The target was the UPF0303 protein NSA47_07420 from Bacillota, with the sequence: MDLDKLLEKYQVELDTLVFDDFTNETALKIGLHIIEVAKKNNNKITIDINRFNHQIFHYSFENTTPDKDLWVSRKRNVVEHFFVSSIYMATKLKKDNTNLWDKYGLSPAQYAAVGGSFPIIVKNIGVIGSITVSGLKPEEDHGLVVTSIRNYLNTAH

The starting design was a 65-residue minibinder: MAEIVAVKYDGENEQGEEIFRAEVKKPITREEAEENGKIIAERLKKYYPDAKGVKAFIFPAEFYQ

Structure prediction before any mutation:
């Protein structure tokens, strides 16, 4: 797919996947939905939901490794630094033929512009945290997060 | 109201109040920063209903591109 079209798609996600509120119950519902979908597809993932630098949901499937938490942290750091999804940053850097170190001086030890982390955006507040999945291909990690957010937003609550 | 991009937790002060940093896309005046900080703090109280206080301070975003 054309990189400009991908950036447009990811920007629409950022513009539309916006919460009225994001409570601990919101995090629980989204986290459980991610688990449900991953179980149905026989996927092995680690899930992290962080709000105001507080981990309010975390789950690691059987046979995941501690390395998955390192990937979660690195993806989350991109979201918390740039206020966009980690896949948006990956796509932007690819289009610009650069990387986080060359453009921003950000070390790959702490930052990974790789799909799977999405900002928690609350109407009239802004970005307050992130929802992150690690364990699948980047596009699949990202897709699982955004589809679960969309499912939550489309459900009465 | 200023264009708030993100809100981050900054810890408790000596009075036990919960402190947040709100980052804005474009520069604003000192008066606007004080007023927007009060508005954001009020919106954040629902997350910490038992806190002694909630305050938010406005800063330019380190990066907005």
């Amino acid at each position: 797919m054309d990189l400009d079209k991908l950036l447009e798609k990811y920007q629409v996600e950022l513009d539309t996947l916006v919460f009225d509120d994001f409570t601990n119950e919101t995090a629980l519902k989204i986290g459980l939905h991610i688990i449900e979908v991953a179980k149905k597809n026989n996927n092995k993932i680690t899930i992290d939901i962080n709000r105001f630098n507080h981990q309010i949901f975390h789950y690691s499937f059987e046979n995941t490794t501690p390395d998955k938490d390192l990937w979660v942290s690195r993806k989350r750091n991109v979201v918390e630094h740039f206020f966009v999804s980690s896949i948006y940053m990956a796509t932007k850097l690819k289009k610009d033929n650069t990387n986080l170190w060359d453009k921003y001086g950000l070390s790959p030890a702490q930052y990974a512009a790789v799909g799977g982390s999405f900002p928690i955006i609350v109407k009239n507040i802004g970005v307050i945290g992130s929802i992150t999945v690690s364990g699948l291909k980047p596009e699949e990690d990202h897709g699982l997060v955004v589809t679960s957010i969309r499912n939550y937003l489309n459900t009465a609550h | 109201m200023a264009e708030i991009v993100a809100v981050k937790y900054d810890g408790e002060n000596e009075q036990g109040e919960e402190i947040f940093r709100a980052e804005v896309k474009k520069p604003i005046t000192r008066e606007e920063a004080e007023e927007n900080g009060k508005i954001i703090a009020e919106r954040l109280k629902k997350y910490y209903p038992d806190a002694k206080g909630v305050k938010a301070f406005i800063f330019p975003a380190e990066f907005y591109q």

The site combined hydrophobic target residues, including F52, F82, F83, I125 and V127, with polar ones such as D21 and E80. The binder's first strand formed backbone hydrogen bonds with target V127, and its helix lay against target D21, F52 and I125. All effects on binding reported here, like the structures, were predicted by a model and not measured in a laboratory. Each round mutated the best design so far, called the parent.

Round 1 introduced E23Y in the binder's second strand, and predicted affinity rose. Both the glutamate and the tyrosine rested against target F83, so the partner was unchanged. An aromatic ring probably offered that phenylalanine a better packing surface than a charged carboxylate did. This design became the parent.

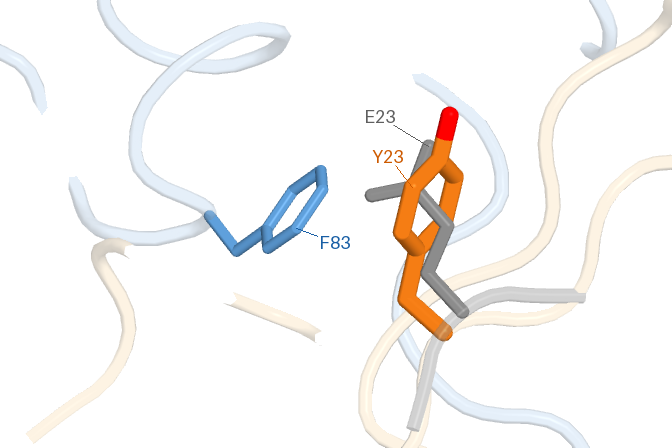
E23Y beside target F83, with the old side chain in gray, the new one in orange and the target in blue. Throughout, dashed lines are the polar contacts of just the one model drawn; the text counts only contacts that most of the models share.

In round 2, Y23H made predicted affinity fall sharply. The tyrosine had packed against target F83, but the histidine variant could not be placed reliably on the target. A smaller, more polar ring may have suited F83 less well, although polarity alone could not explain so large a loss, since glutamate had been tolerated. Y23 stayed.

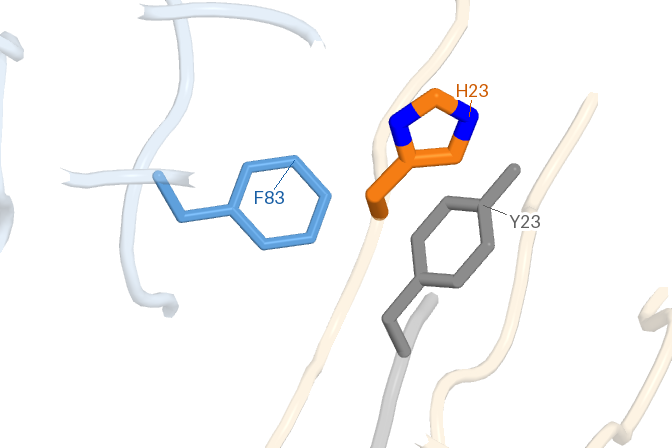
Y23H near target F83, with the variant laid onto the parent's pose.

Round 3 combined two loop mutations, Y48F+A61S, and raised predicted affinity. Binder residue 48 kept its contact with target F52 while shedding its hydroxyl, and residue 61 only grazed target F83 before and after. Elsewhere, binder V7 gained packing with target I128, and binder L44 with target I125. A less polar ring may have suited F52 better, but neither mutation was tested alone. Both were carried forward.

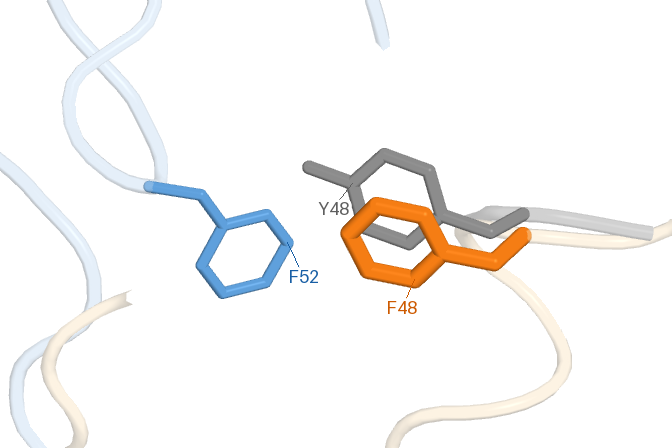
Y48F beside target F52.

With F20K in round 4, predicted affinity fell steeply. The lysine, in the second strand, still reached target F52 as the phenylalanine had, but binder V7 lost contact with target I128. The likely cost was that of placing a charge in the hydrophobic cluster around F52. The parent was retained.

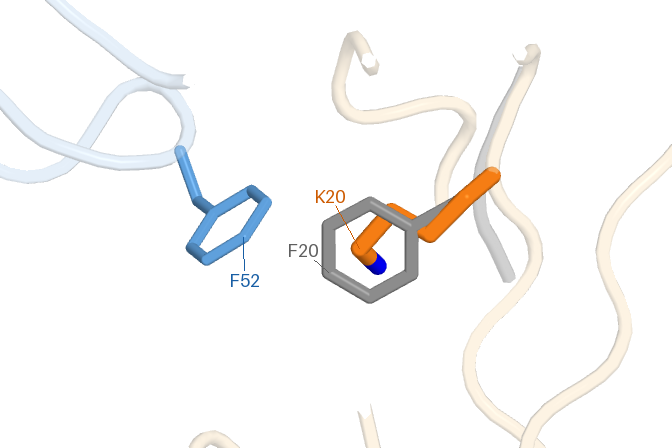
F20K beside target F52.

Round 5 tested V5H in the first strand, which lowered predicted affinity. Histidine preserved the valine's packing against target F83 and its backbone hydrogen bond to target V127, and binder I4 gained contact with target I125. The contacts therefore did not explain the decline, though valine's strong preference for strands may have mattered. V5 was kept.

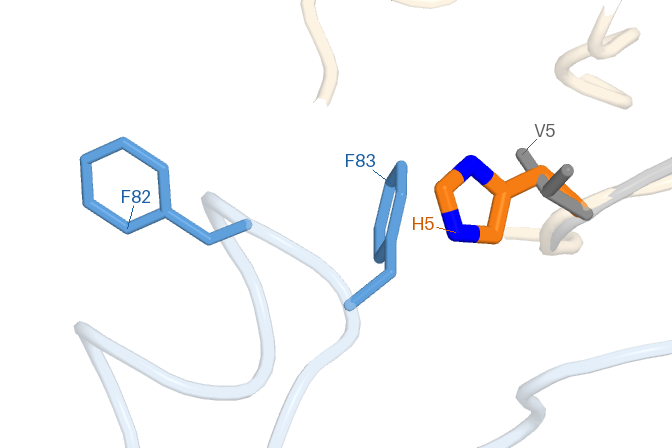
V5H with target F82 and F83.

A6L+L44W, in round 6, brought a large fall in predicted affinity. In the parent, A6 in the first strand sat against target F83 and V127, and L44 in the helix against target F52 and I125. The variant had no dependable binding geometry. Either larger side chain could have crowded the interface, and both were discarded.

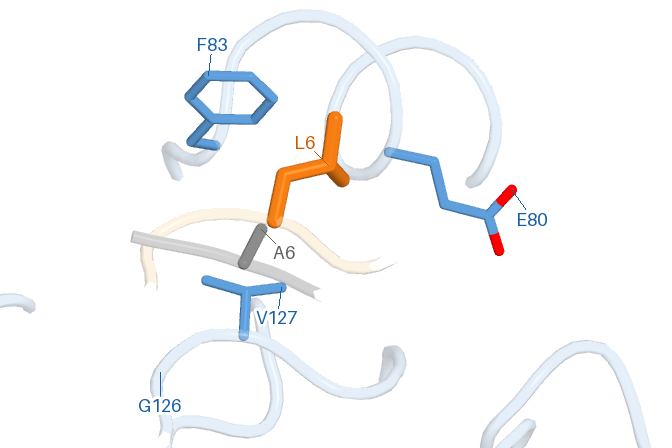
A6L with target E80, F83, G126 and V127.

Round 7 paired A6M+K46N, and predicted affinity fell far below the parent's. Methionine kept the alanine's contacts and also reached target E80, while asparagine gave up the helix's salt bridge to target D21. Binder V7, K8 and L44 lost their packing against target I128, F83 and I125, respectively. This pattern suggested that bulk at position 6 pushed the surfaces apart, although the round did not separate the mutations. Neither was kept.

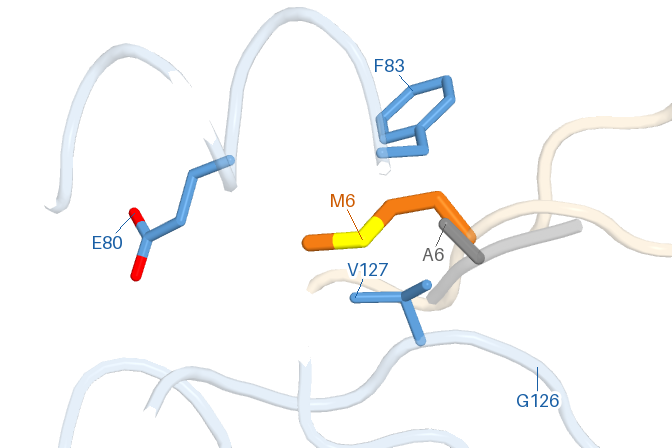
A6M with target E80, F83, G126 and V127.

In round 8, F20T left predicted affinity essentially unchanged. Threonine made no lasting contact with target F52, and binder V7 parted from target I128. Binder I4, K46 and Y47 gained packing with target I125, D21 and I128, respectively, which may have compensated. The ring thus seemed dispensable, pointing to the lysine itself as the problem in round 4. The parent kept F20.

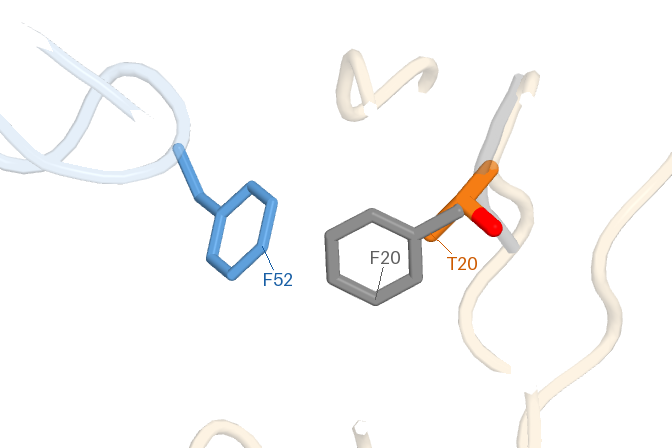
F20T beside target F52.

Round 9 made L44I in the helix, and predicted affinity went up. Isoleucine touched target F52 and I125 just as leucine had, so its different branching perhaps fitted that space better. Binder V7 again lost target I128, which suggested that this contact was not essential. The variant became the new parent.

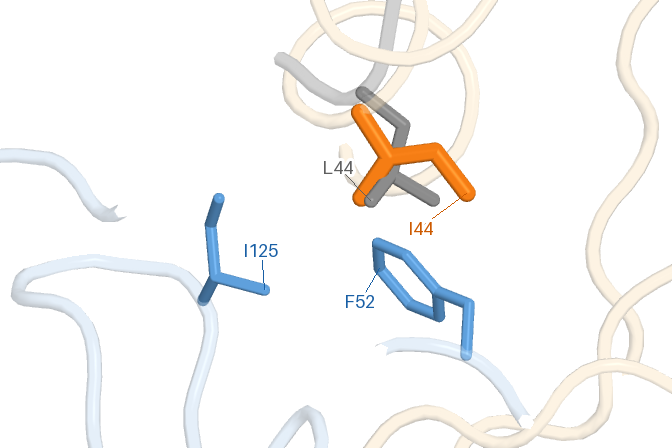
L44I with target F52 and I125.

F20Y+E62F lowered predicted affinity in round 10. Tyrosine maintained the contact with target F52. In the parent, loop residue E62 packed against target H81 and hydrogen-bonded to it, whereas phenylalanine found no stable partner. Losing that bond, adding a hydroxyl near F52, or both could have been responsible. The pair was dropped.

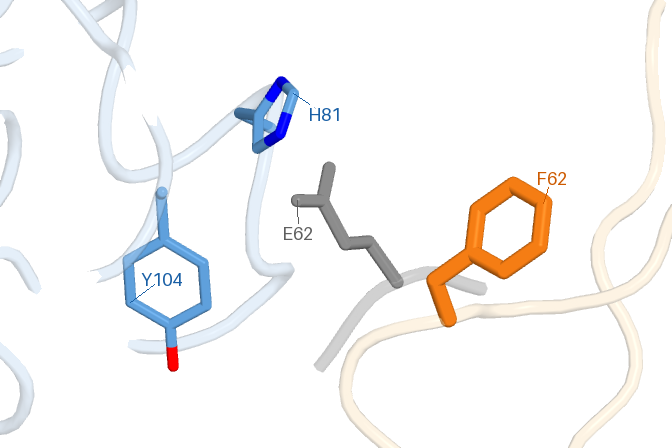
E62F with target H81 and Y104.

After R30E in round 11, predicted affinity held steady. Neither side chain at this helix position engaged the target consistently, which probably explained why reversing the charge mattered so little. The parent was unchanged.

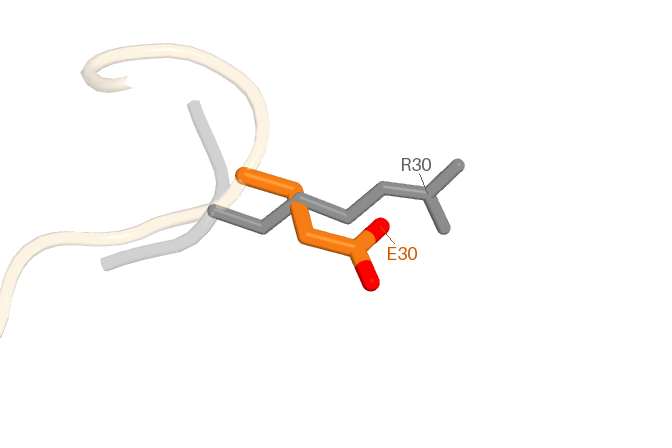
R30E, with no target residue close enough to be drawn.

Round 12 tested K46S, and predicted affinity stayed about level. Serine lost the salt bridge to target D21 and formed nothing lasting in its place. The bridge apparently contributed little, as is common for ion pairs exposed to water, making A6M the likelier cause of the fall in round 7. K46 remained.

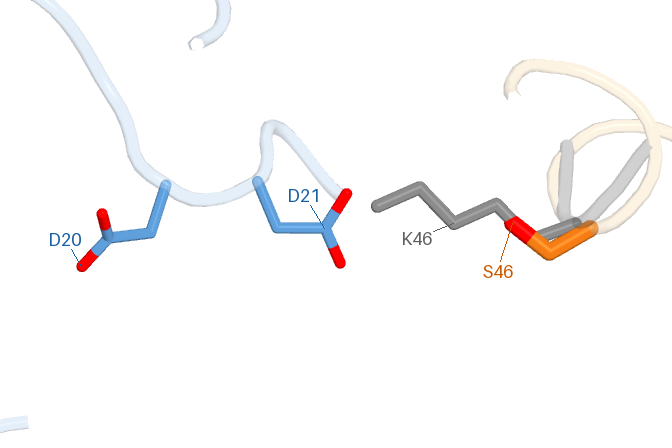
K46S with target D20 and D21.

Round 13 combined V5A+F20Y, with a fall in predicted affinity. Alanine retained the packing against target F83 and the backbone bond to target V127, and tyrosine still met target F52, so the contacts gave no clear cause. F20Y had now appeared in two declines, but never alone, and alanine's weaker strand preference was also a plausible reason. Neither mutation was adopted.

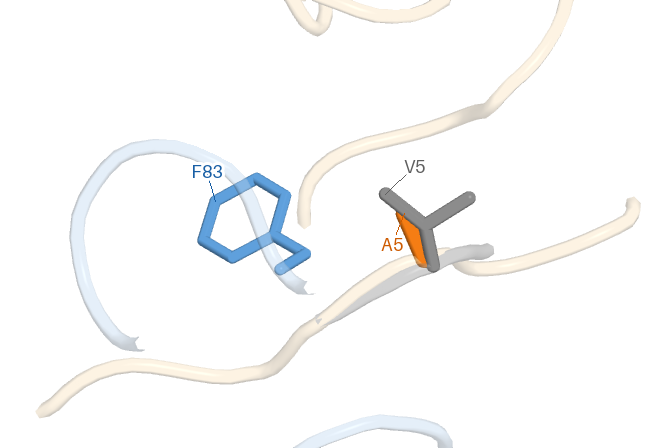
V5A beside target F83.

With V5F+F63A in round 14, predicted affinity dropped. Binder residue 5 kept the same partners. In the binder's terminal loop, F63 had spanned target F82, V84, Y88 and M89, whereas alanine reached only F82. That lost hydrophobic packing was a possible cause, but replacing V5 may also have contributed. The parent stood.

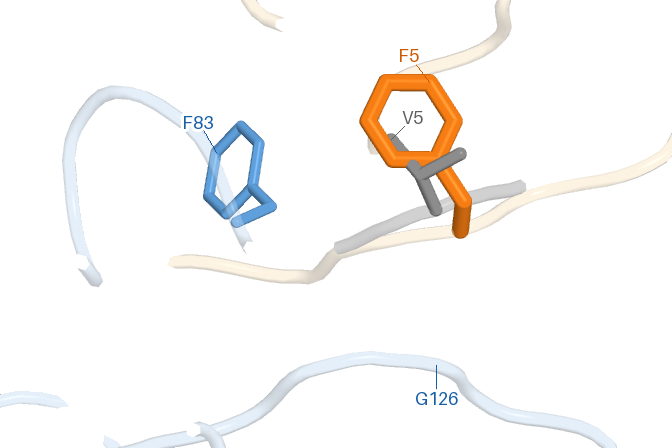
V5F with target F83 and G126.

Y47E, in round 15, sent predicted affinity sharply down. From the helix, tyrosine had hydrogen-bonded to target D21 and the backbone of target F22 while lying against target R51, F52 and I128. Glutamate merely brushed D21, F22 and R51. Binder I44 also lost its packing, and binder K46 its salt bridge. Removing the ring and placing a negative charge near D21 probably loosened the helix from the target. Y47 was retained.

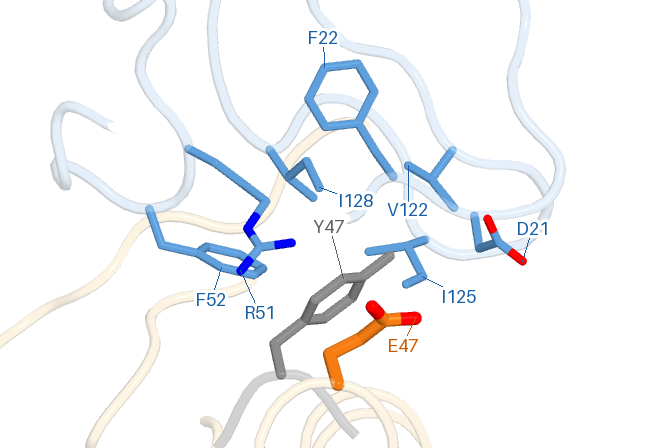
Y47E with target D21, F22, R51, F52, V122, I125 and I128.

Round 16 introduced Y64F, with no appreciable change in predicted affinity. This loop tyrosine only skimmed target F82, F83 and V84, and phenylalanine made similarly faint contact with F82 and V84. The hydroxyl appeared to matter little at this edge of the site, and the mutation was not kept.

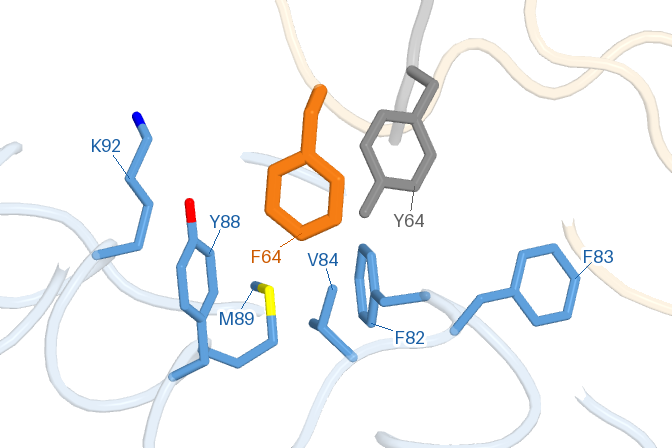
Y64F with target F82, F83, V84, Y88, M89 and K92.

The best design was the one from round 9, carrying E23Y+L44I+Y48F+A61S, and its predicted affinity was far above that of the start. Its sequence was: MAEIVAVKYDGENEQGEEIFRAYVKKPITREEAEENGKIIAERIKKYFPDAKGVKAFIFPSEFYQ

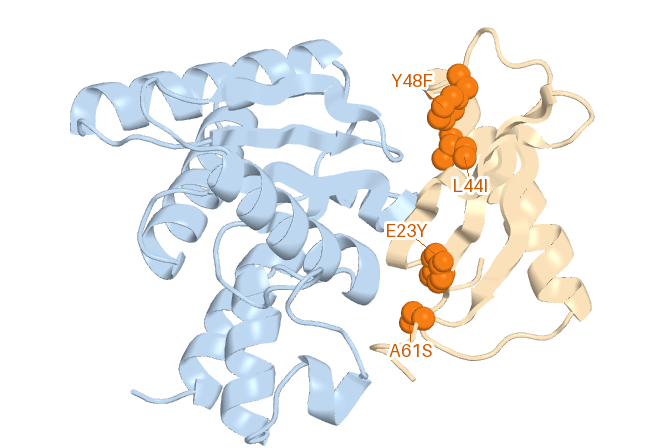
The final complex, with the target in pale blue, the binder in pale orange and the side chains that differ from the start as orange spheres.

The final interface was modelled with confidence. The predictions favored a binder strand paired with target V127 through the backbones of V5 and V7, with hydrophobic side chains covering target F83 and F52. Around F83, they favored valine at binder position 5, a small alanine at 6 and tyrosine at 23. Around F52, they favored isoleucine at binder position 44 and tyrosine at 47, whose ring and hydroxyl supplied both packing and hydrogen bonding. Binder F48 and S61 were supported only as a pair. Binder E62 against target H81 and binder F63 against the patch around target F82 looked worth keeping, though each was changed only alongside another mutation.

Binder positions 30, 46 and 64 tolerated the single mutations tried, and position 20 accepted threonine in place of phenylalanine. The predictions disfavored charged replacements near target F52, namely lysine at binder position 20 and glutamate at 47, as well as histidine at 5 or 23. On the weaker evidence of paired mutations, they also disfavored larger side chains at 6, and possibly tryptophan at 44 and tyrosine at 20.